The target is a Tsi6 domain-containing protein, and the sequence used here may represent just one domain of it. Its binding site is almost entirely helical, with exposed hydrophobic side chains set among acidic and basic ones.

Target sequence: MNKKETLCEAIAINEERLKLTPDFEIYHSIARQLNYLLAIVDGKEKDESKLDKIILGHFAVREFEESDPELSQILKKCQNIAFDLELES

The starting design was a minibinder of 89 residues: GEEVVIKMRSLKKIREELLKIARNNSKDEEEVKLLVRKARQEFIFNSERPGYEGRIAPGFSVRVEPDKSIFDFNGDKLVVLLNEPLEPL

Folding the sequences together gives this model.
């Protein structure tokens, strides 16, 4: 899957989780970070200075590796997208 | 070798310190960037796994203990203390 497809899948999974538990701040943090990455990939966000503040992989391991493997795995992929975007800049 | 100790605050700070020790060990900026990317990946995905040992490249490694991650670049060490969650975006 390309970067955009991966980010869109992560957004969709996270939105499903938000519907079930809308007050969990970590899901909101994930949404903000994914939307930022998608905006970079789409060329709609020019400010790449926040790429090194992406912590999706930290959430994947710390919060979800045991409880939500599907969300955990896609967040790890999105963390690697953020690392790759930093290298390309 | 030198040893630098920092508190875990953000992937940005960890990146900055990893760049310093990688540049002390390589004049090839492309190699430096790839070493730092791999080191940050090893950190964020494994920092919650005491006993983990990762090889980043020949002479460049990470080892995880209960309260810290220790990067060793040819004897130059960066110790990241795991006493706070990473700052979100």
């Amino acid at each position: 899957m390309n970067k955009k497809e991966t980010l869109c899948e992560a957004i969709a999974i996270n939105e499903e989780r938000l519907k079930l538990t809308p007050d969990f701040e970590i899901y909101h943090s994930i949404a903000r970070q994914l939307n930022y990455l998608l905006a970079i990939v789409d060329g709609k966000e020019k400010d790449e200075s926040k790429l090194d503040k992406i912590i999706l992989g930290h959430f994947a391991v710390r919060e979800f590796e045991e409880s939500d493997p599907e969300l955990s795995q896609i967040l790890k992929k999105c963390q690697n997208i953020a690392f790759d975007l930093e290298l390309e800049s | 070798g030198e040893e630098v100790v920092i508190k875990m605050r953000s992937l940005k700070k960890i990146r900055e310190e990893l760049l310093k020790i990688a540049r002390n060990n390589s004049k090839d900026e492309e190699e430096v960037k790839l070493l730092v990317r791999k080191a940050r990946q090893e950190f964020i995905f494994n920092s919650e796994r005491p006993g983990y040992e990762g090889r980043i490249a020949p002479g460049f490694s990470v080892r995880v203990e209960p309260d810290k991650s220790i990067f060793d670049f040819n004897g130059d060490k960066l110790v990241v203390l795991l006493n706070e969650p990473l700052e979100p975006l």

All the structures and outcomes described here were computed from models of the interface, and none was measured.

At the start, the binder's second helix laid Ile44 and Phe45 against the target around Gly57 and Gln79, while its first helix met target Asp52, Ile55 and Glu86. Binder loop residues Glu48 and Arg49 formed salt bridges, and the C-terminal tail rested on target Ile55 and reached Tyr36. Each mutant was made from the running best and compared with it.

K12Y, in the binder's first helix, ranked lower than the starting design. Lys12 had leaned on target Asp52 and shared a backbone hydrogen bond with it. The tyrosine touched both Asp52 and Lys53 but lost that bond, which may have mattered more than the packing gained here and elsewhere.

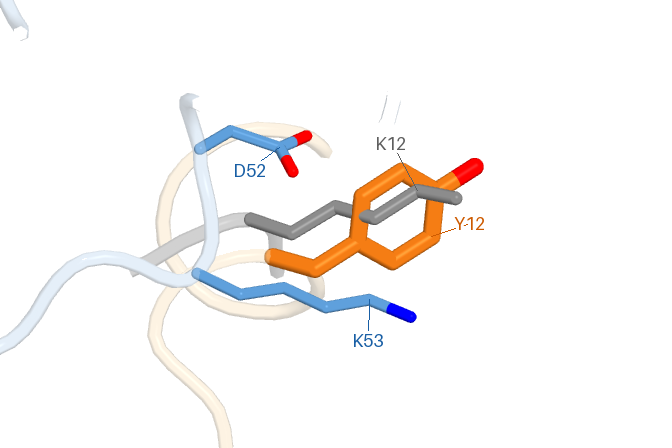
K12Y beside target Asp52 and Lys53, with the old side chain in gray, the new one in orange and target residues in blue. Dashes in these pictures mark polar contacts in a single prediction; only those that persist from model to model count as bonds in the text.

L34G and F45I, made together in the second helix, were predicted to be severely damaging. Leu34 had only grazed target Leu87, whereas Phe45 had sat against Gly57, Lys76, Gln79 and Asn80. The mutant could not be placed reliably on the target. Losing the ring could explain this, but so could a helix loosened by glycine.

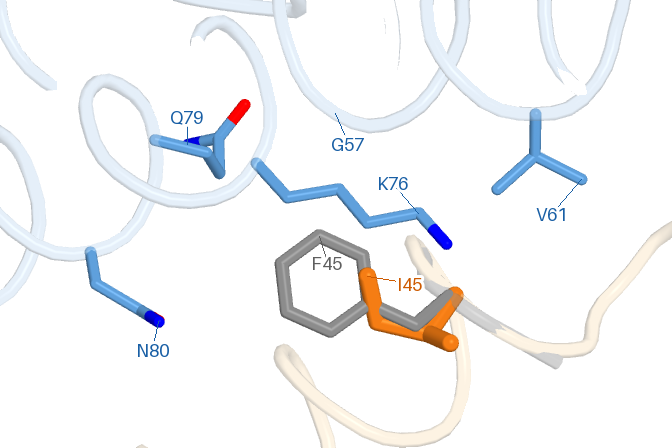
F45I with target Gly57, Val61, Lys76, Gln79 and Asn80.

The mutant carrying L11K and F45A was far less likely to bind, by the model. No dependable binding arrangement emerged. Alanine cannot cover the surface that Phe45 did, and lysine put a charge where Leu11, in the first helix, had made hydrophobic contact with target Ile55. Either change could have been responsible.

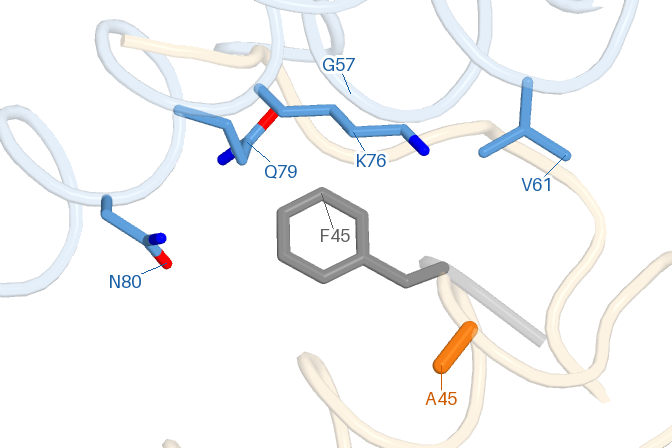
F45A laid onto the earlier design's pose, near target Gly57, Val61, Lys76, Gln79 and Asn80.

Pairing R37W with F45Y in the second helix weakened predicted binding. Trp37 stayed against target Phe83 and Leu87 but gave up the arginine's salt bridge to Asp84. Tyr45 kept most of the phenylalanine's packing and hydrogen-bonded to target Asn80 and the backbone of Lys76. Meanwhile, binder Gln41 lost its own bond to Asn80, and Ile44 came away from target Ile55 and His58, so the larger rings may have shifted the helix.

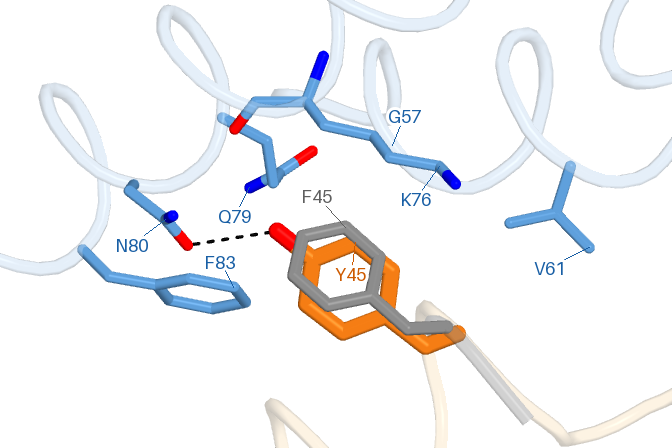
F45Y among target Gly57, Val61, Lys76, Gln79, Asn80 and Phe83.

I70V, in the binder's fourth strand, was predicted to be neutral. Neither side chain made lasting contact with the target, so trimming a methyl group there presumably left the interface alone.

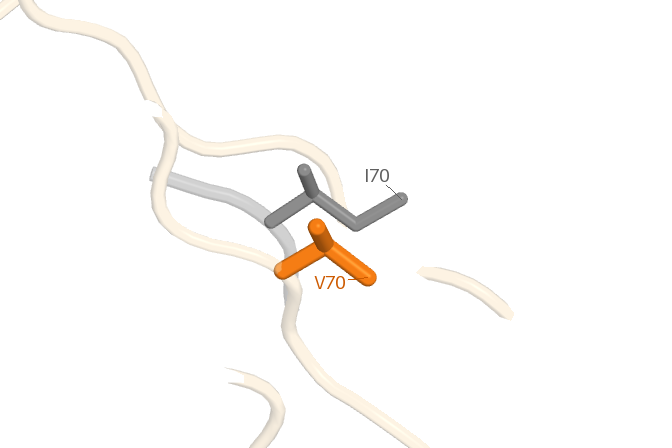
I70V, with no target residue near enough to be drawn.

L86M, in the tail, was predicted to be tolerated, and the starting design remained the running best. Leu86 had touched target Ile55 and His58, while methionine touched only Ile55. A flexible hydrophobic chain of similar size appeared to be an adequate substitute, even without the histidine contact.

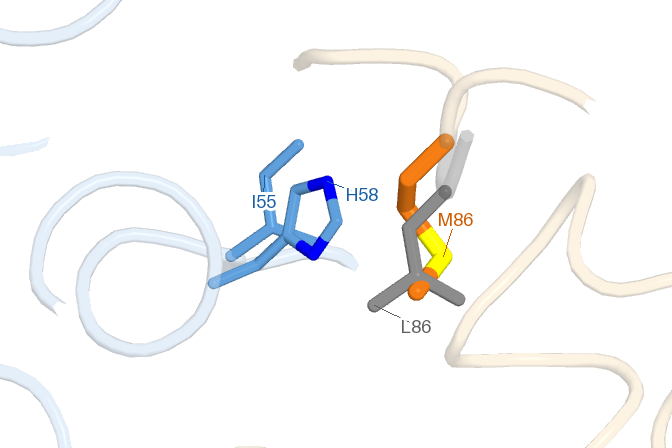
L86M next to target Ile55 and His58.

R40K, in the second helix, was predicted to be highly advantageous and became the running best. Arg40 had rested on target Phe83 and paired with Glu86. Lysine did both and also formed a salt bridge with Asp52. Elsewhere, binder Leu34, Pro88 and Leu89 gained contact with target Leu87, Phe59 and Lys53, respectively, while Ile44 lost touch with target Ile55. Replacing the broad guanidinium group with a compact amine may have let the binder settle more comfortably.

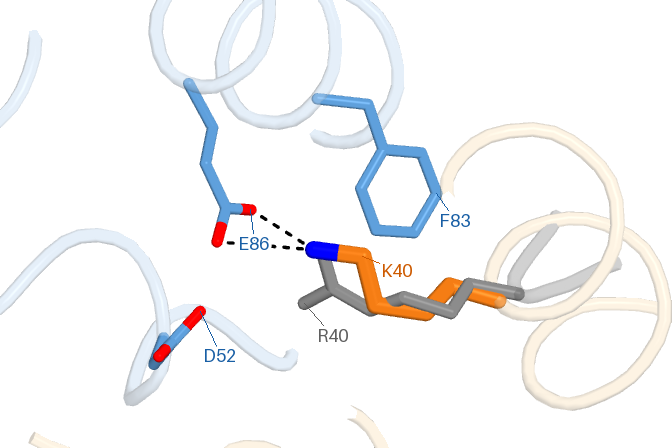
R40K with target Asp52, Phe83 and Glu86.

Adding the loop changes M8R and P88S strengthened predicted binding, and both were carried forward with Lys40. Ser88 kept the proline's contact with target Ile55, lost that with Phe59 and hydrogen-bonded to Ser29. Next to it, the backbone of binder Leu89 gained a hydrogen bond to target Arg32. Met8 had scarcely reached target His58, and Arg8 sat near the like charge of target Arg62. The new bonds in the tail seem the likelier source of the gain, although neither change was tried alone.

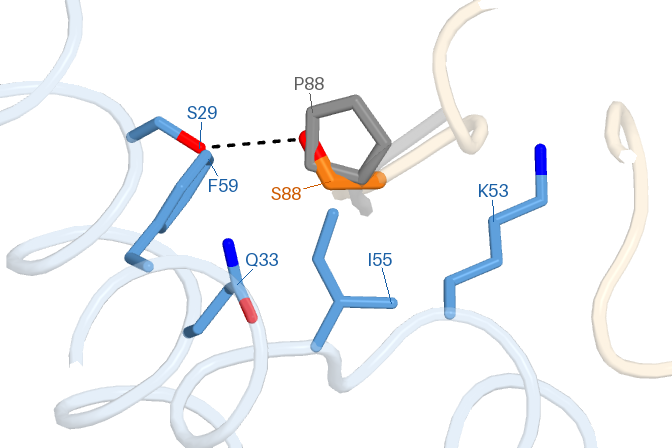
P88S with target Ser29, Gln33, Lys53, Ile55 and Phe59.

E48S with S88N ranked far lower than this new running best. Binder Glu48 had lain along target His58, Val61 and Arg62, forming a salt bridge with the arginine, but the short, uncharged serine merely touched Arg62. Asn88 had no persistent target contact, so the bond to Ser29 disappeared, as did a backbone hydrogen bond between binder Leu89 and target Lys53. Both the loop and the tail lost contacts, and their shares of the damage could not be separated.

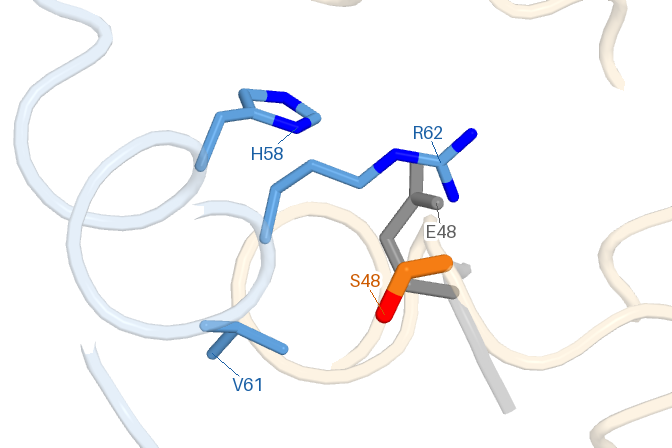
E48S facing target His58, Val61 and Arg62.

K40M left predicted binding about the same, and the running best kept its lysine. Methionine preserved the contact with target Phe83 but could not form the salt bridges to Asp52 and Glu86. This suggests that the earlier gain from lysine owed less to an added salt bridge than to a slender, flexible chain fitting better than arginine.

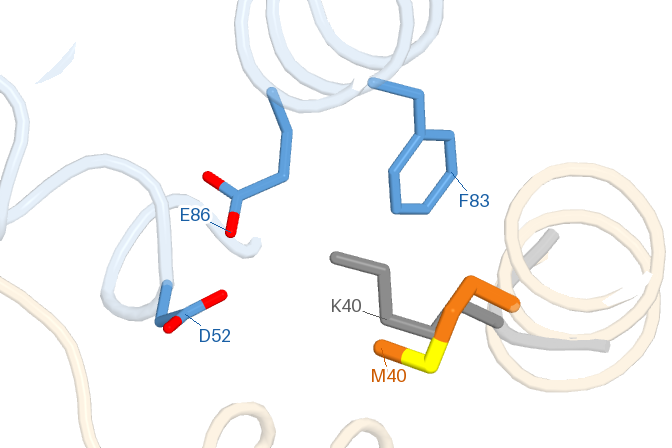
K40M beside target Asp52, Phe83 and Glu86.

The combination of K40V and L89E was predicted to be strongly deleterious. Like methionine, Val40 retained only the contact with target Phe83. At the binder's C terminus, Glu89 gained a salt bridge to target Arg32 but lost the leucine's packing against Gln33, Tyr36, Lys50 and Lys53, along with its backbone hydrogen bonds. Since the charge at position 40 had seemed dispensable, the tail is the more obvious suspect, though a β-branched valine in a helix may also have been costly.

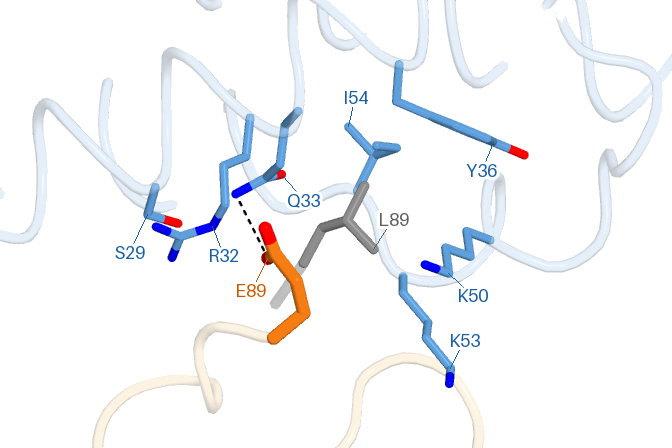
L89E among target Ser29, Arg32, Gln33, Tyr36, Lys50, Lys53 and Ile54.

With E48D alone, predicted binding was much weaker. Aspartate carries the same charge as glutamate but is shorter by a methylene group. It still touched target Val61, yet lost His58 and both the packing and the salt bridge with Arg62. Negative charge was apparently not enough in this loop without the length to reach its partner.

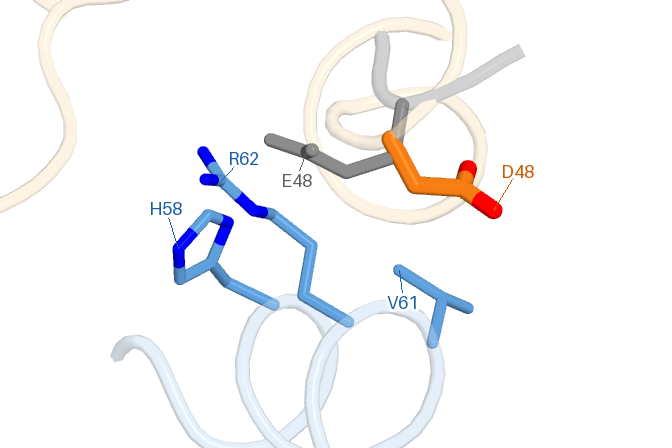
E48D with target His58, Val61 and Arg62.

Q41F, in the second helix, made the design much less likely to bind, by the model. Gln41 had sat against target Phe83, and with phenylalanine in its place no trustworthy complex was predicted. An aromatic neighbor might seem to suit Phe83, but there may be too little room for a rigid ring. There were no reliable contacts to confirm this.

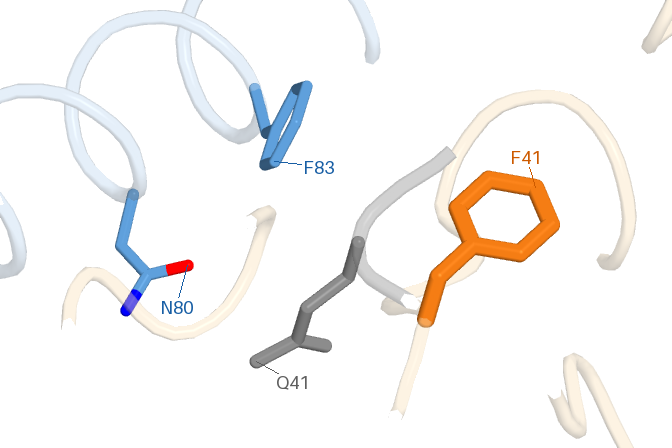
Q41F laid onto the earlier design's pose, beside target Asn80 and Phe83.

L86V was predicted to be very damaging. Leu86 had held the tail against target Ile55 and His58, and the valine mutant's position on the target was uncertain. Methionine had been tolerated here in the starting design, so leucine itself was probably not essential. More likely, valine was too short, or branched too near the backbone.

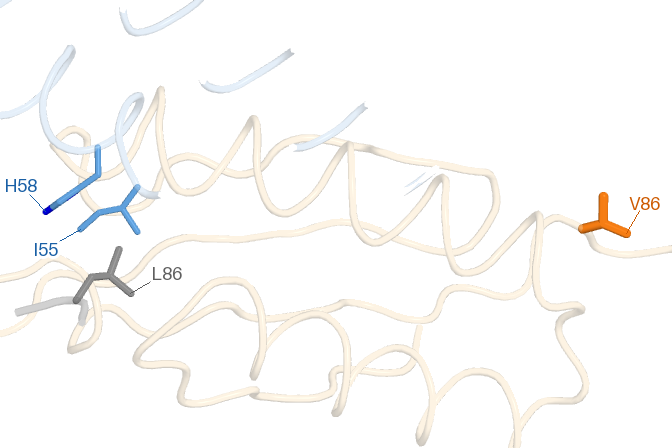
L86V laid onto the earlier design's pose, near target Ile55 and His58.

The tail changes L86F and L89F together ranked lower than the running best. Phe86 met target Ile55 and His58 as leucine had. Phe89 extended its packing to target Arg32 and Ile54 but lost the backbone hydrogen bond with Lys53, and binder Ser88 slipped off target Ile55. The rings may have displaced the tail's backbone even as they touched more of the target.

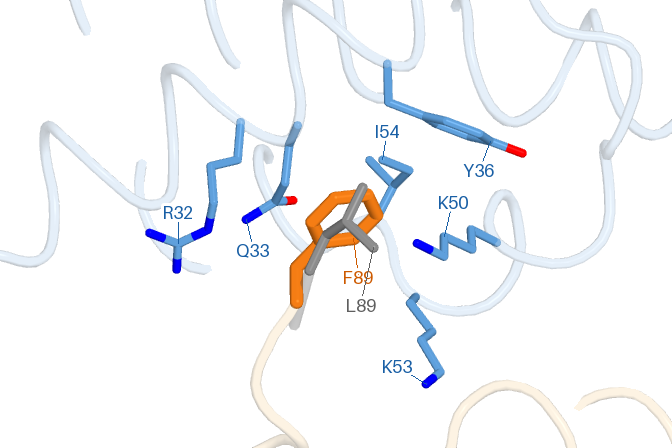
L89F with target Arg32, Gln33, Tyr36, Lys50, Lys53 and Ile54.

Predicted binding fell sharply with E48I and S88P. The model found no convincing placement for this mutant. Isoleucine could not replace the salt bridge from Glu48 to target Arg62, nor could proline supply a hydroxyl group for target Ser29. Because earlier designs had accommodated Pro88, the change at position 48 probably did more of the harm.

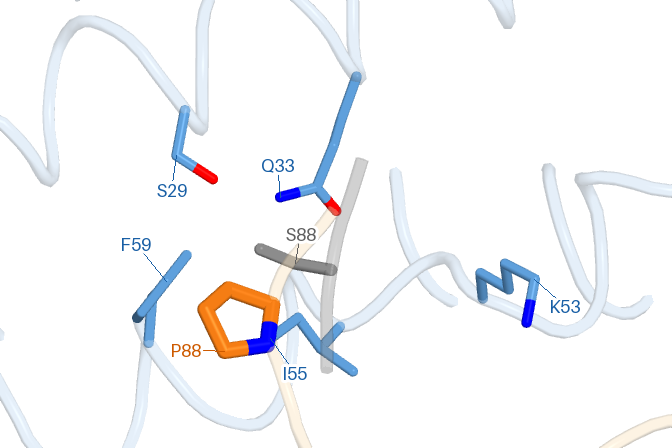
S88P near target Ser29, Gln33, Lys53, Ile55 and Phe59.

E48Y combined with L89F was predicted to be highly deleterious. Tyr48 touched target Val61 and hydrogen-bonded to Glu65, but no longer engaged His58 or Arg62. Phe89 again gained wider packing while losing the backbone bond with target Lys53. The result fitted the other losses of Glu48, although the tail change may have contributed.

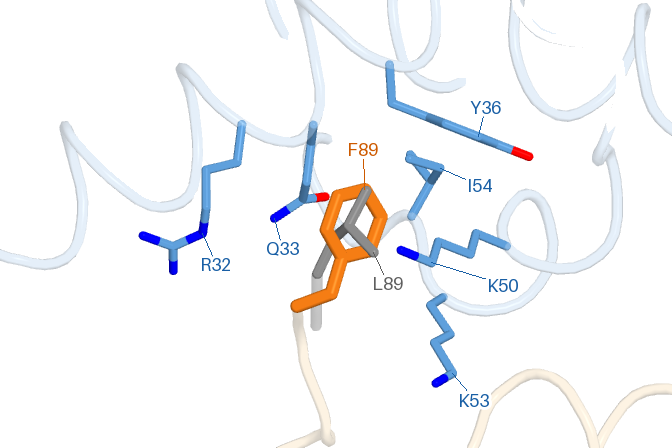
L89F alongside target Arg32, Gln33, Tyr36, Lys50, Lys53 and Ile54.

The best design overall carried M8R, R40K and P88S. It ranked far higher than the starting design, and its interface was predicted with confidence.

Final sequence: GEEVVIKRRSLKKIREELLKIARNNSKDEEEVKLLVRKAKQEFIFNSERPGYEGRIAPGFSVRVEPDKSIFDFNGDKLVVLLNEPLESL

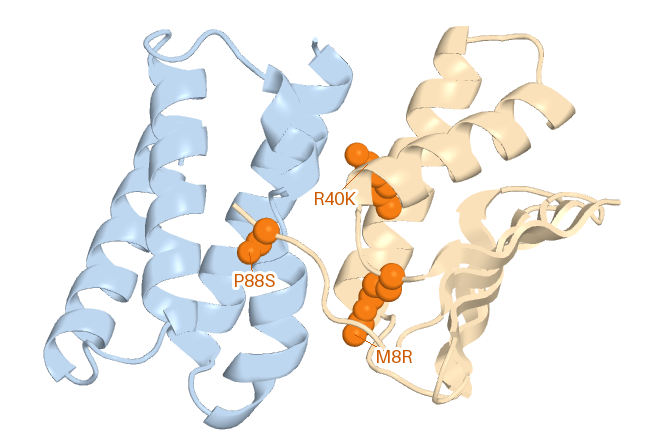
The whole final complex, with the target in pale blue, the binder in pale orange and the side chains changed by M8R, R40K and P88S as orange spheres.

Taken together, the predictions favor a binder whose second helix covers the target from Gly57 and His58 across to Gln79 and Phe83. Binder Ile44 and Phe45 supply the hydrophobic center. Every mutant that replaced Phe45 ranked lower, though each had another change too. Beside target Phe83, the models prefer glutamine to phenylalanine at binder position 41, and a slim, flexible lysine or methionine to arginine at 40. Binder Arg15 and Arg37 complement the acidic rim formed by target Asp52, Asp84 and Glu86.

Outside the helices, the predictions favor glutamate at binder position 48, with both the charge and the reach to meet target Arg62. In the tail, they favor leucine or methionine at 86 against target Ile55, probably serine at 88 for its bond to target Ser29, and leucine at 89 against target Tyr36, with its backbone bonded to Arg32 and Lys53. They argue against shortening or replacing Glu48, against valine at 86 and, less certainly, against a charge or an aromatic ring at 89. Extra contacts from bulkier side chains did not improve predicted binding when they came at the expense of existing salt bridges or backbone hydrogen bonds.